Substitutions in a minibinder against a GIY-YIG nuclease family protein

The target was a bacterial GIY-YIG nuclease family protein.

Target sequence: MFFVYILKCADGSYYTGQTDNLERRVNEHRHGTYCAYTSQRRPIELVFSEAFESRHAALSAEQQIKGWSRAKKEALIEGDFDRISKLASRKKA

Starting binder sequence: QARRYRASPASRRRAARKLEKFFRTSLPEPGRRELERAFGVDSIAGLLAAARRHPERFSRLVLRHVPDGLFREILAQRIRRLAQ

The two are predicted to dock like this:
């Protein structure tokens, strides 16, 4: 399985990542290893994760979520997918 | 190939909880009624049972109501895990 995840950092920013071992990767972030961005913004909190059966699907999801606004990321974290749909369509009107 | 890092029953339970939340909070009423009619059910528990028993047909019907391509992939993955 491949995982896409979102961490909420101490400064309120969000970090999006992908991994094949979610527990190990989250522990690395907590200890400040292998990622300068989250190391400098500890403590971090795991606020979203989703499992994918394909590496390609997980990488695609990671790239898409990284490009999302803060509001869309927060809607995903809360599981409010109606809000995600509304946010995407409002800007085009 | 990827290997599982978590027990399959726990993954199924997590998928079920996330799908229940989707049915309760995000699926528009017309979409919920269409699925209930198509599978002969009248509750969120019934929708979960239908998704488990007929995952591919359930996915095709529910995804008509989901405009975001990424969320379509997420929902489809949750249904497959539920049915495993």
């Amino acid at each position: 399985m491949f995982f896409v995840y979102i961490l909420k950092c101490a400064d309120g920013s969000y970090y999006t990542g992908q991994t094949d071992n979610l527990e190990r990767r989250v522990n690395e972030h907590r200890h400040g290893t292998y990622c300068a961005y989250t190391s400098q913004r500890r403590p971090i909190e795991l606020v979203f994760s989703e499992a994918f059966e394909s590496r390609h699907a997980a990488l695609s999801a990671e790239q898409q979520i990284k490009g999302w606004s803060r509001a869309k990321k927060e809607a995903l974290i809360e599981g409010d997918f109606d809000r995600i749909s509304k946010l995407a369509s409002r800007k085009k009107a | 190939q990827a290997r599982r890092y978590r027990a399959s029953p726990a993954s199924r339970r997590r998928a079920a909880r996330k799908l229940e939340k989707f049915f309760r909070t995000s699926l528009p009423e017309p979409g919920r009624r269409e699925l209930e009619r198509a599978f002969g059910v009248d509750s969120i528990a019934g929708l979960l049972a239908a998704a488990r028993r007929h995952p591919e047909r359930f996915s095709r019907l529910v995804l008509r109501h989901v405009p975001d391509g990424l969320f379509r992939e997420i929902l489809a993955q949750r249904i497959r895990r539920l049915a495993q």

All structures and changes in binding described here were predicted by computation, and none was checked by measurement.

1. The first design made the binder substitutions Phe71→Trp/Ile74→Val in helix 5. Phe71 had rested against target Phe81, and Ile74 against target Glu50 and Phe52. The predicted result was a setback relative to the starting binder, which remained the reference, meaning the best design so far. No reliable binding pose emerged. Tryptophan may have been too bulky, or valine too short.

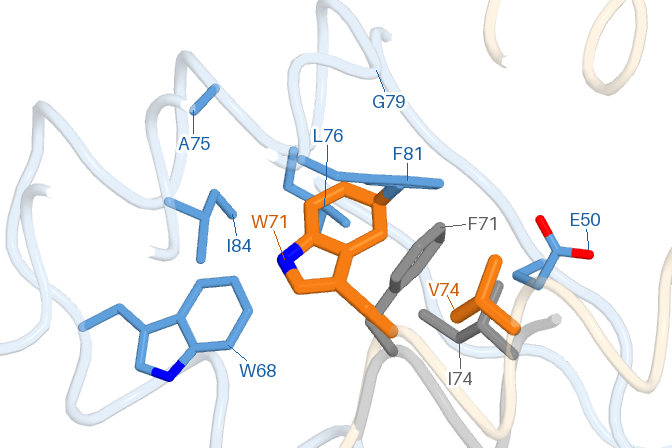
Phe71→Trp/Ile74→Val near target Glu50 and Phe81, with old side chains in gray, new ones in orange and target residues in blue. Here and below, any dashes link polar atoms that lie close in one sampled model; a bond that most other predictions lack is treated as absent in the text.

2. Next came Phe71→Trp/Gln77→His, replacing residues that lay against target Phe81 and Phe52, respectively. The pair tended to worsen predicted binding. The binder could not be placed with confidence. Tryptophan was common to both designs so far, suggesting crowding at binder position 71, although it was never tested alone.

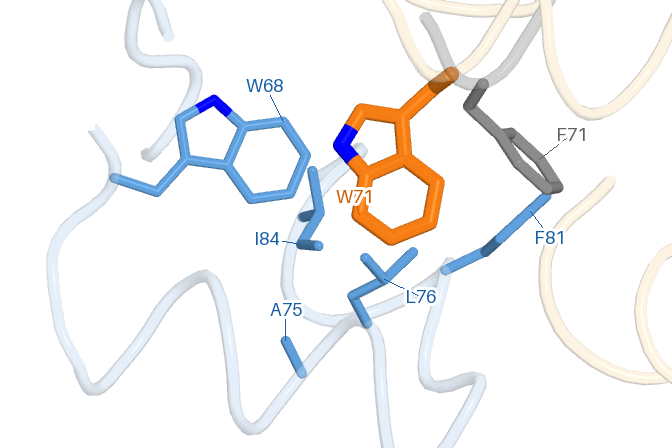
Phe71→Trp among target Trp68, Leu76, Phe81 and Ile84.

3. Phe22→Asn/Gln77→Pro changed a helix 1 ring that touched target Phe81 and the helix 5 glutamine beside target Phe52. This binder was expected to bind far less avidly than the reference. Its pose was uncertain. Asparagine offers little nonpolar surface and proline disrupts helical hydrogen bonding, so either could have been responsible.

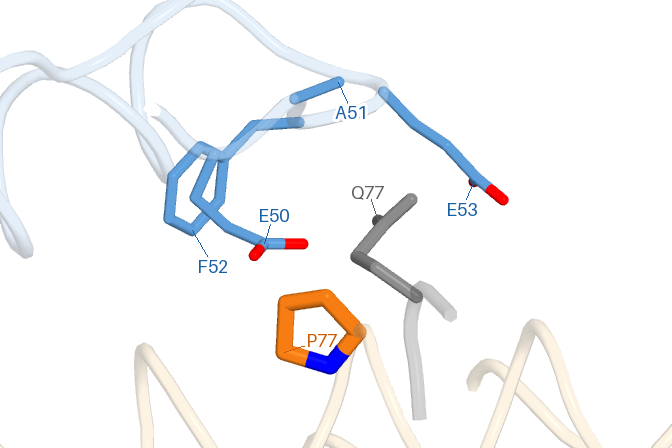
Gln77→Pro beside target Ala51, Phe52 and Glu53.

4. In Lys18→Tyr/Gln77→Ser, the helix 1 lysine had formed a salt bridge with target Glu50 and a hydrogen bond to the backbone of target Ser49, while the glutamine had touched target Phe52. For modelled binding, the pair was detrimental. No dependable complex was obtained. Serine perhaps covered too little of the target's ring, or tyrosine fitted poorly.

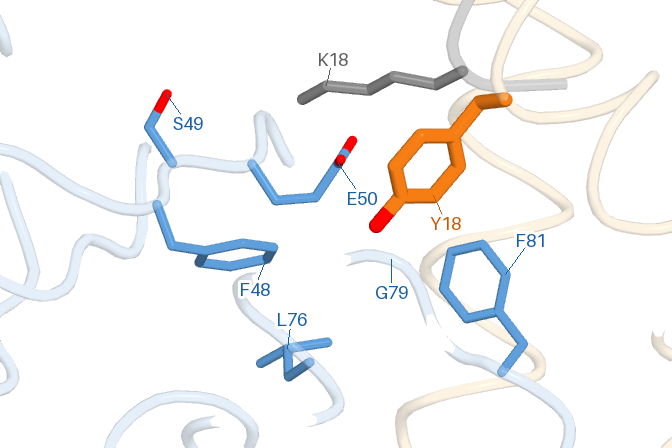
Lys18→Tyr near target Phe48, Ser49 and Glu50.

5. Arg78→Ile/Arg81→Ala replaced helix 5 arginines that both formed salt bridges with target Glu50. Binder Arg81 had also hydrogen-bonded to the backbone of target Ala51. Introduced together, the substitutions severely impaired predicted binding. The pose was unresolved, plausibly because neither nonpolar replacement could complement the glutamate's negative charge.

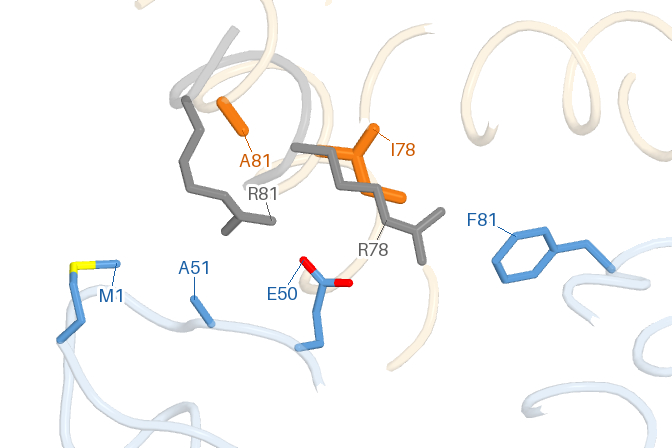
Arg78→Ile/Arg81→Ala with target Glu50, Ala51 and Phe81.

6. Gln77→Pro/Arg80→His altered the glutamine on target Phe52 and an arginine paired with target Glu53. Once both were in the sequence, computed affinity was much lower. No clear pose emerged. Proline probably distorted helix 5, and histidine, shorter and mostly uncharged, would be a poor stand-in for arginine in a salt bridge.

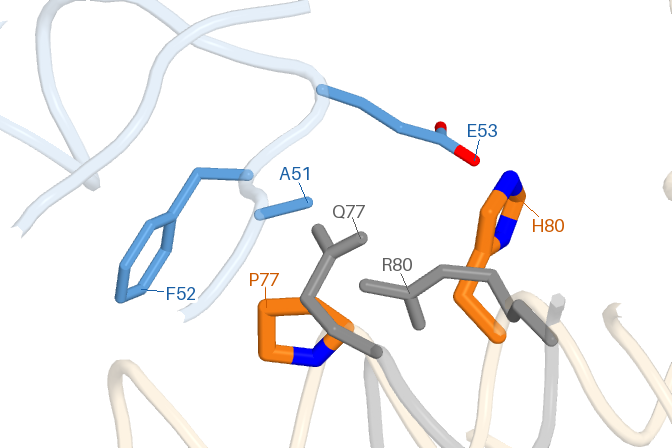
Gln77→Pro/Arg80→His alongside target Phe52 and Glu53.

7. This design combined Arg4→Tyr/Leu70→Ile/Ile74→Gly/Arg80→Glu. Binder Arg4, in a loop, had no steady partner, whereas Leu70 nestled among target Ala61, Gln64, Ile65 and Trp68. Binder Ile74 touched target Glu50 and Phe52, and Arg80 paired with target Glu53. The prediction amounted to a large setback, with no trustworthy pose. Among the possible causes, glycine removes packing surface and destabilizes helices, and the new glutamate could repel target Glu53.

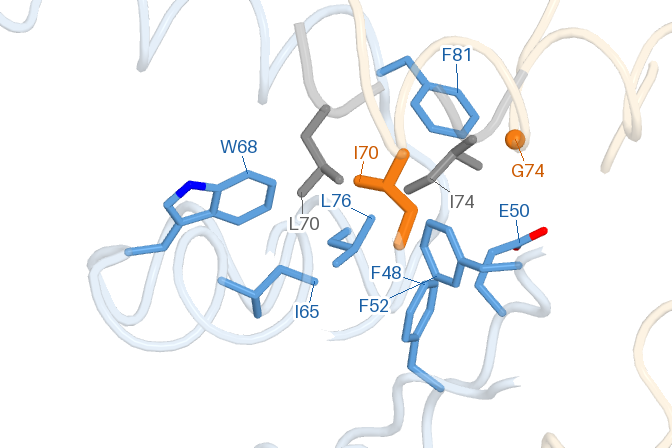
Leu70→Ile/Ile74→Gly near target Glu50, Phe52, Ile65 and Trp68.

8. Phe71→Val/Glu73→Tyr exchanged the ring on target Phe81 and a helix 5 glutamate that only grazed target Ala57. The pair tended to improve predicted binding, and this design became the reference. Binder Val71 met target Phe81 and Ile84, and Tyr73 lay against target Phe52 and Ala57, although binder Ile74 lost contact with target Phe52. The compact valine may have fitted the hydrophobic patch better, or the tyrosine may have buried more surface.

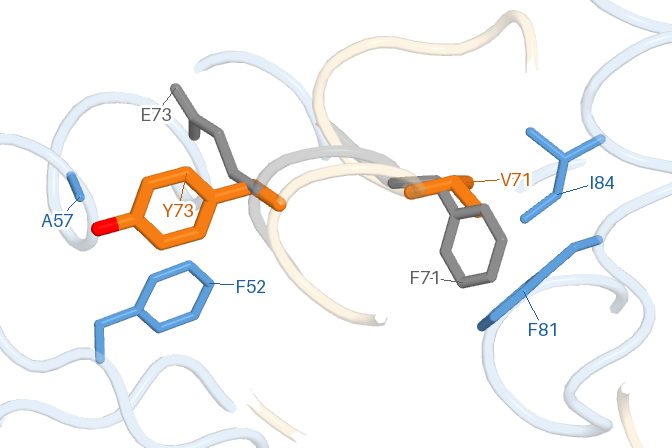
Phe71→Val/Glu73→Tyr with target Phe52, Ala57, Phe81 and Ile84.

9. Asp68→Gln/Ile74→Thr/Arg80→Phe/Arg81→His followed. The loop aspartate had brushed target Ile84 and Ser85, the isoleucine had touched target Glu50, and the arginines had paired with target Glu53 and Glu50, respectively. This binder was expected to bind much less avidly than the reference. Its placement was uncertain, and removing positive charge opposite the target's glutamates was one likely cost.

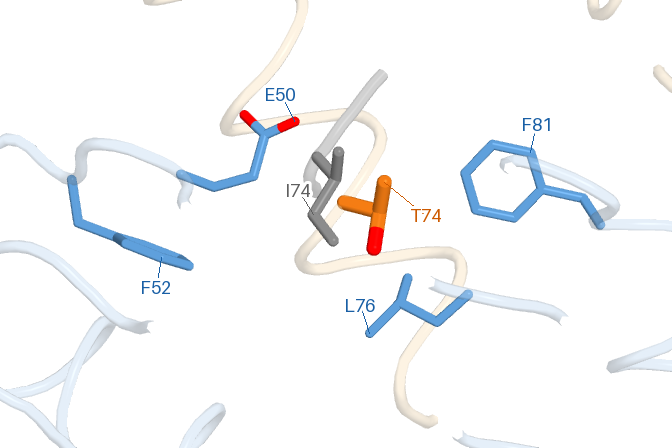
Ile74→Thr amid target Glu50, Phe52, Leu76 and Phe81.

10. Leu61→Ile/Gln77→Val changed a helix 4 leucine without steady target contact and the glutamine, which in the reference touched target Phe52 and hydrogen-bonded to the backbone of target Ala51 and Glu53. For modelled binding the pair was beneficial, and both were carried forward. Binder Val77 leaned on target Glu53, and binder Tyr73 gained a hydrogen bond to that residue's backbone. Since other hydrogen bonds were lost, the contacts did not clearly explain the gain.

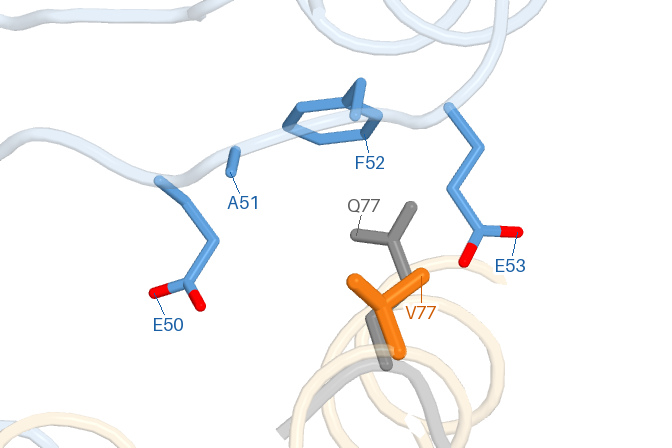
Gln77→Val next to target Ala51, Phe52 and Glu53.

11. Leu70→Ile/Leu75→Asp replaced helix 5 leucines, the first set among target Phe52, Ala61, Ile65 and Trp68, the second against target Phe81. When introduced, the substitutions greatly impaired predicted binding. No convincing pose was found. Burying aspartate's charge against an aromatic ring was probably costly, and isoleucine, which branches closer to the backbone, may not have fitted leucine's site.

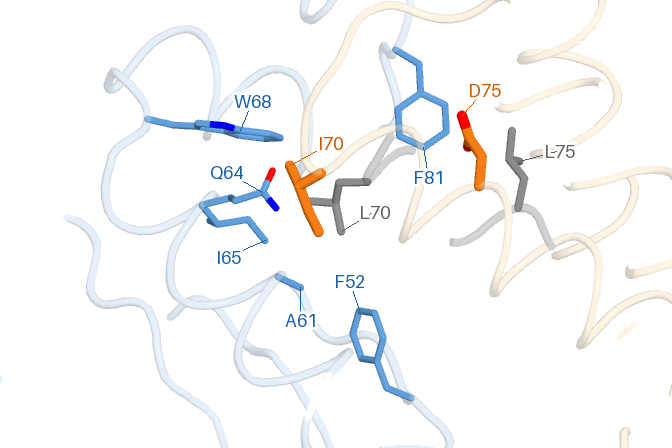
Leu70→Ile/Leu75→Asp with target Ala61, Ile65, Trp68 and Phe81.

12. The next design carried Ser26→His/Asp68→Val/Leu75→Val/Arg78→Asn. The helix 1 serine had skimmed target Gly79, Asp80 and Phe81, and the aspartate had touched target Ile84. The leucine and arginine both met target Phe81, the arginine also pairing with target Glu50. With these substitutions in place, computed affinity was far lower. The pose was undetermined, but loss of the salt bridge or crowding by histidine could have contributed.

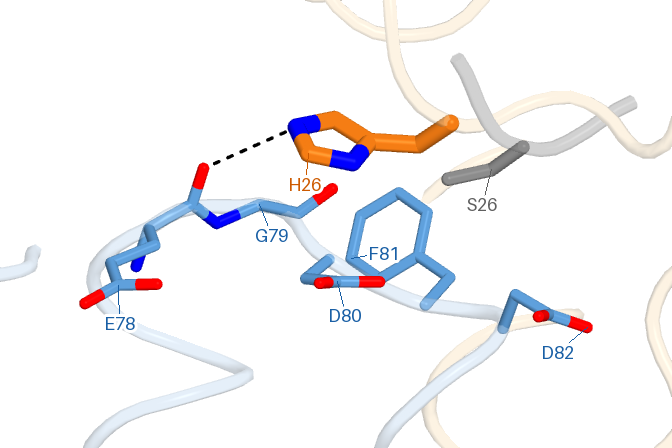
Ser26→His near target Gly79, Asp80, Phe81 and Asp82.

13. In Lys18→Gln/Asp68→Val/Tyr73→Gln/Val77→Glu, the lysine had bonded to target Ser49 and Glu50, and the aspartate had touched target Ile84. The tyrosine had engaged target Phe52, Ala57 and the Glu53 backbone, and the valine had rested on target Glu53. The predicted result was an improvement, making this the new reference. Binder Gln18 had no steady contact and Gln73 only glancing ones. Binder Val68 met target Ile84, while binder Glu77 lay on target Phe52 and hydrogen-bonded to the target's Glu53 backbone. Binder Ser26 settled against target Phe81 and Asp82, bonding to the latter's backbone. These backbone bonds and a nonpolar partner for target Ile84 may have outweighed the lost contacts.

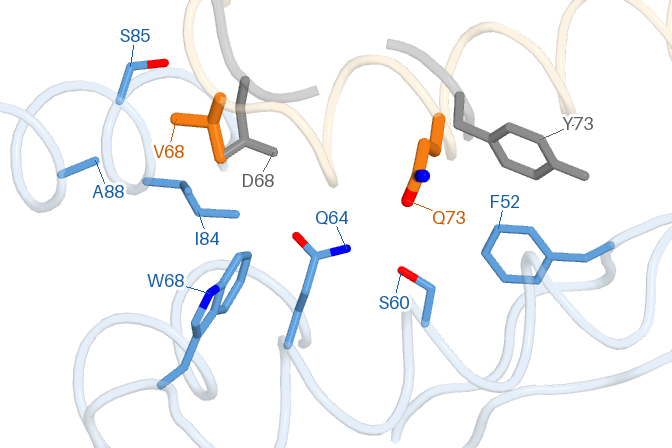
Tyr73→Gln/Asp68→Val with target Phe52, Gln64 and Ile84.

14. Next came Lys21→Arg/Ser26→Ala/Val68→His/Arg78→Ala. The lysine and serine had hydrogen-bonded to the target backbone at Glu78 and Asp82, respectively, the valine had touched target Ile84, and the arginine had paired with target Glu50. The set worsened predicted binding sharply and gave no reliable pose. Removing binder Arg78 was again a suspect, though losing the serine's hydroxyl might also have mattered.

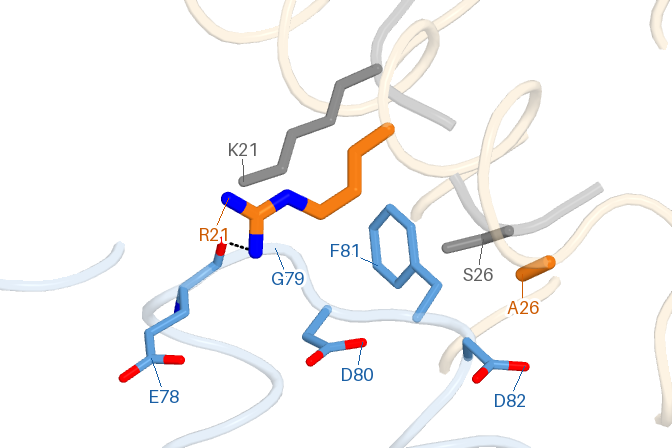
Ser26→Ala/Lys21→Arg beside target Glu78, Phe81 and Asp82.

15. Gln73→Asn/Glu77→Leu changed a glutamine that grazed target Phe52 and Gln64, and the glutamate that engaged target Phe52 and the Glu53 backbone. This binder was expected to bind far less avidly than the reference. Binder Leu77 still touched target Phe52 but lacked the hydrogen bond, and binder Asn73 had no steady partner. Binder Val68 also lost target Ile84, and binder Gln84 its hydrogen bond to target Glu53. Nonpolar valine had been acceptable at position 77, so this wider loosening may have mattered more than polarity alone.

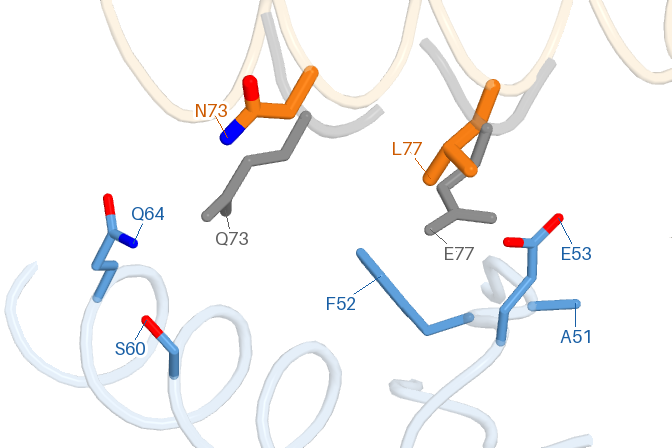
Glu77→Leu/Gln73→Asn near target Phe52, Glu53 and Gln64.

16. Tyr5→Trp/Ser26→Tyr replaced a loop tyrosine with no steady target contact and the serine lying against target Phe81 and Asp82. Once both were present, computed affinity was much lower. Binder Tyr26 kept those neighbors but not the hydrogen bond to the target's Asp82 backbone. The site probably suited a small polar side chain, although an effect of the tryptophan could not be excluded.

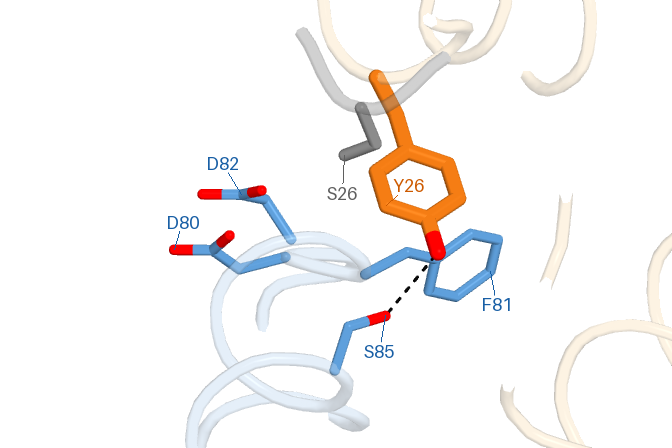
Ser26→Tyr with target Asp80, Phe81, Asp82 and Ser85.

17. Leu70→His/Glu77→Val changed the leucine among target Ala61, Ile65 and Trp68, and the glutamate at target Phe52 and Glu53. When introduced, the pair strongly impaired predicted binding. No dependable pose resulted. Because binder Val77 had appeared in an earlier reference, polar histidine in a hydrophobic site was the likelier cause.

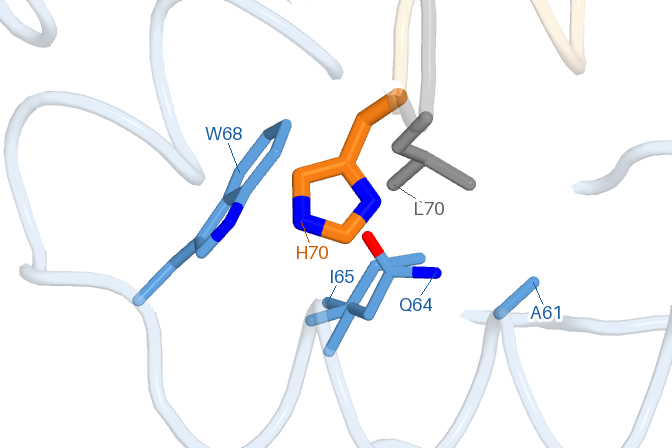
Leu70→His laid onto the reference's pose, with target Ala61, Gln64, Ile65 and Trp68.

The best design overall was design 13, predicted to bind far better than the starting binder. It carried Lys18→Gln/Leu61→Ile/Asp68→Val/Phe71→Val/Glu73→Gln/Gln77→Glu.

Final binder sequence: QARRYRASPASRRRAARQLEKFFRTSLPEPGRRELERAFGVDSIAGLLAAARRHPERFSRIVLRHVPVGLVRQILAERIRRLAQ

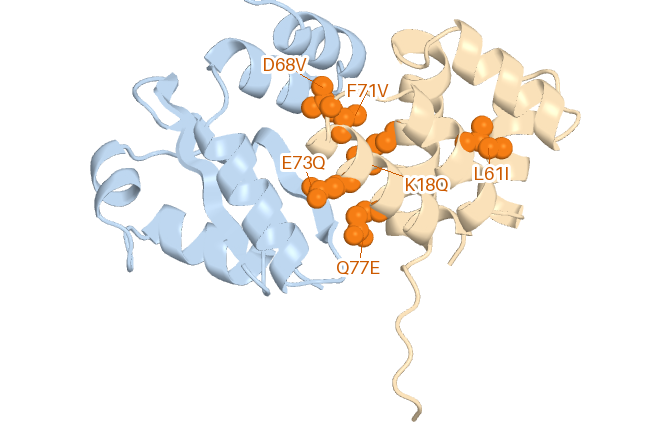
The whole final complex, with the target in pale blue, the binder in pale orange and side chains that differ from the start as orange spheres.

Every design changed several residues, so the preferences at single positions are inferences. The predictions favored nonpolar side chains over the target's hydrophobic surface. These were leucine at binder position 70 against target Ala61, Ile65 and Trp68, compact valines at binder positions 68 and 71 against target Ile84, and binder Phe22, Val71, Ile74 and Leu75 around target Phe81.

Beside that surface, they favored keeping binder Arg78 and Arg81 opposite target Glu50, and binder Arg80 by target Glu53. Binder Lys21, the small Ser26 and Glu77 supplied hydrogen bonds to the target backbone, though valine also served at position 77 in one setting. Contacts from binder positions 18 and 73 appeared dispensable.

The predictions disfavored designs that removed those arginines, put proline or glycine in helix 5, added bulk at binder position 26 or 71, replaced binder Leu70, or brought polar or charged groups into the hydrophobic contact.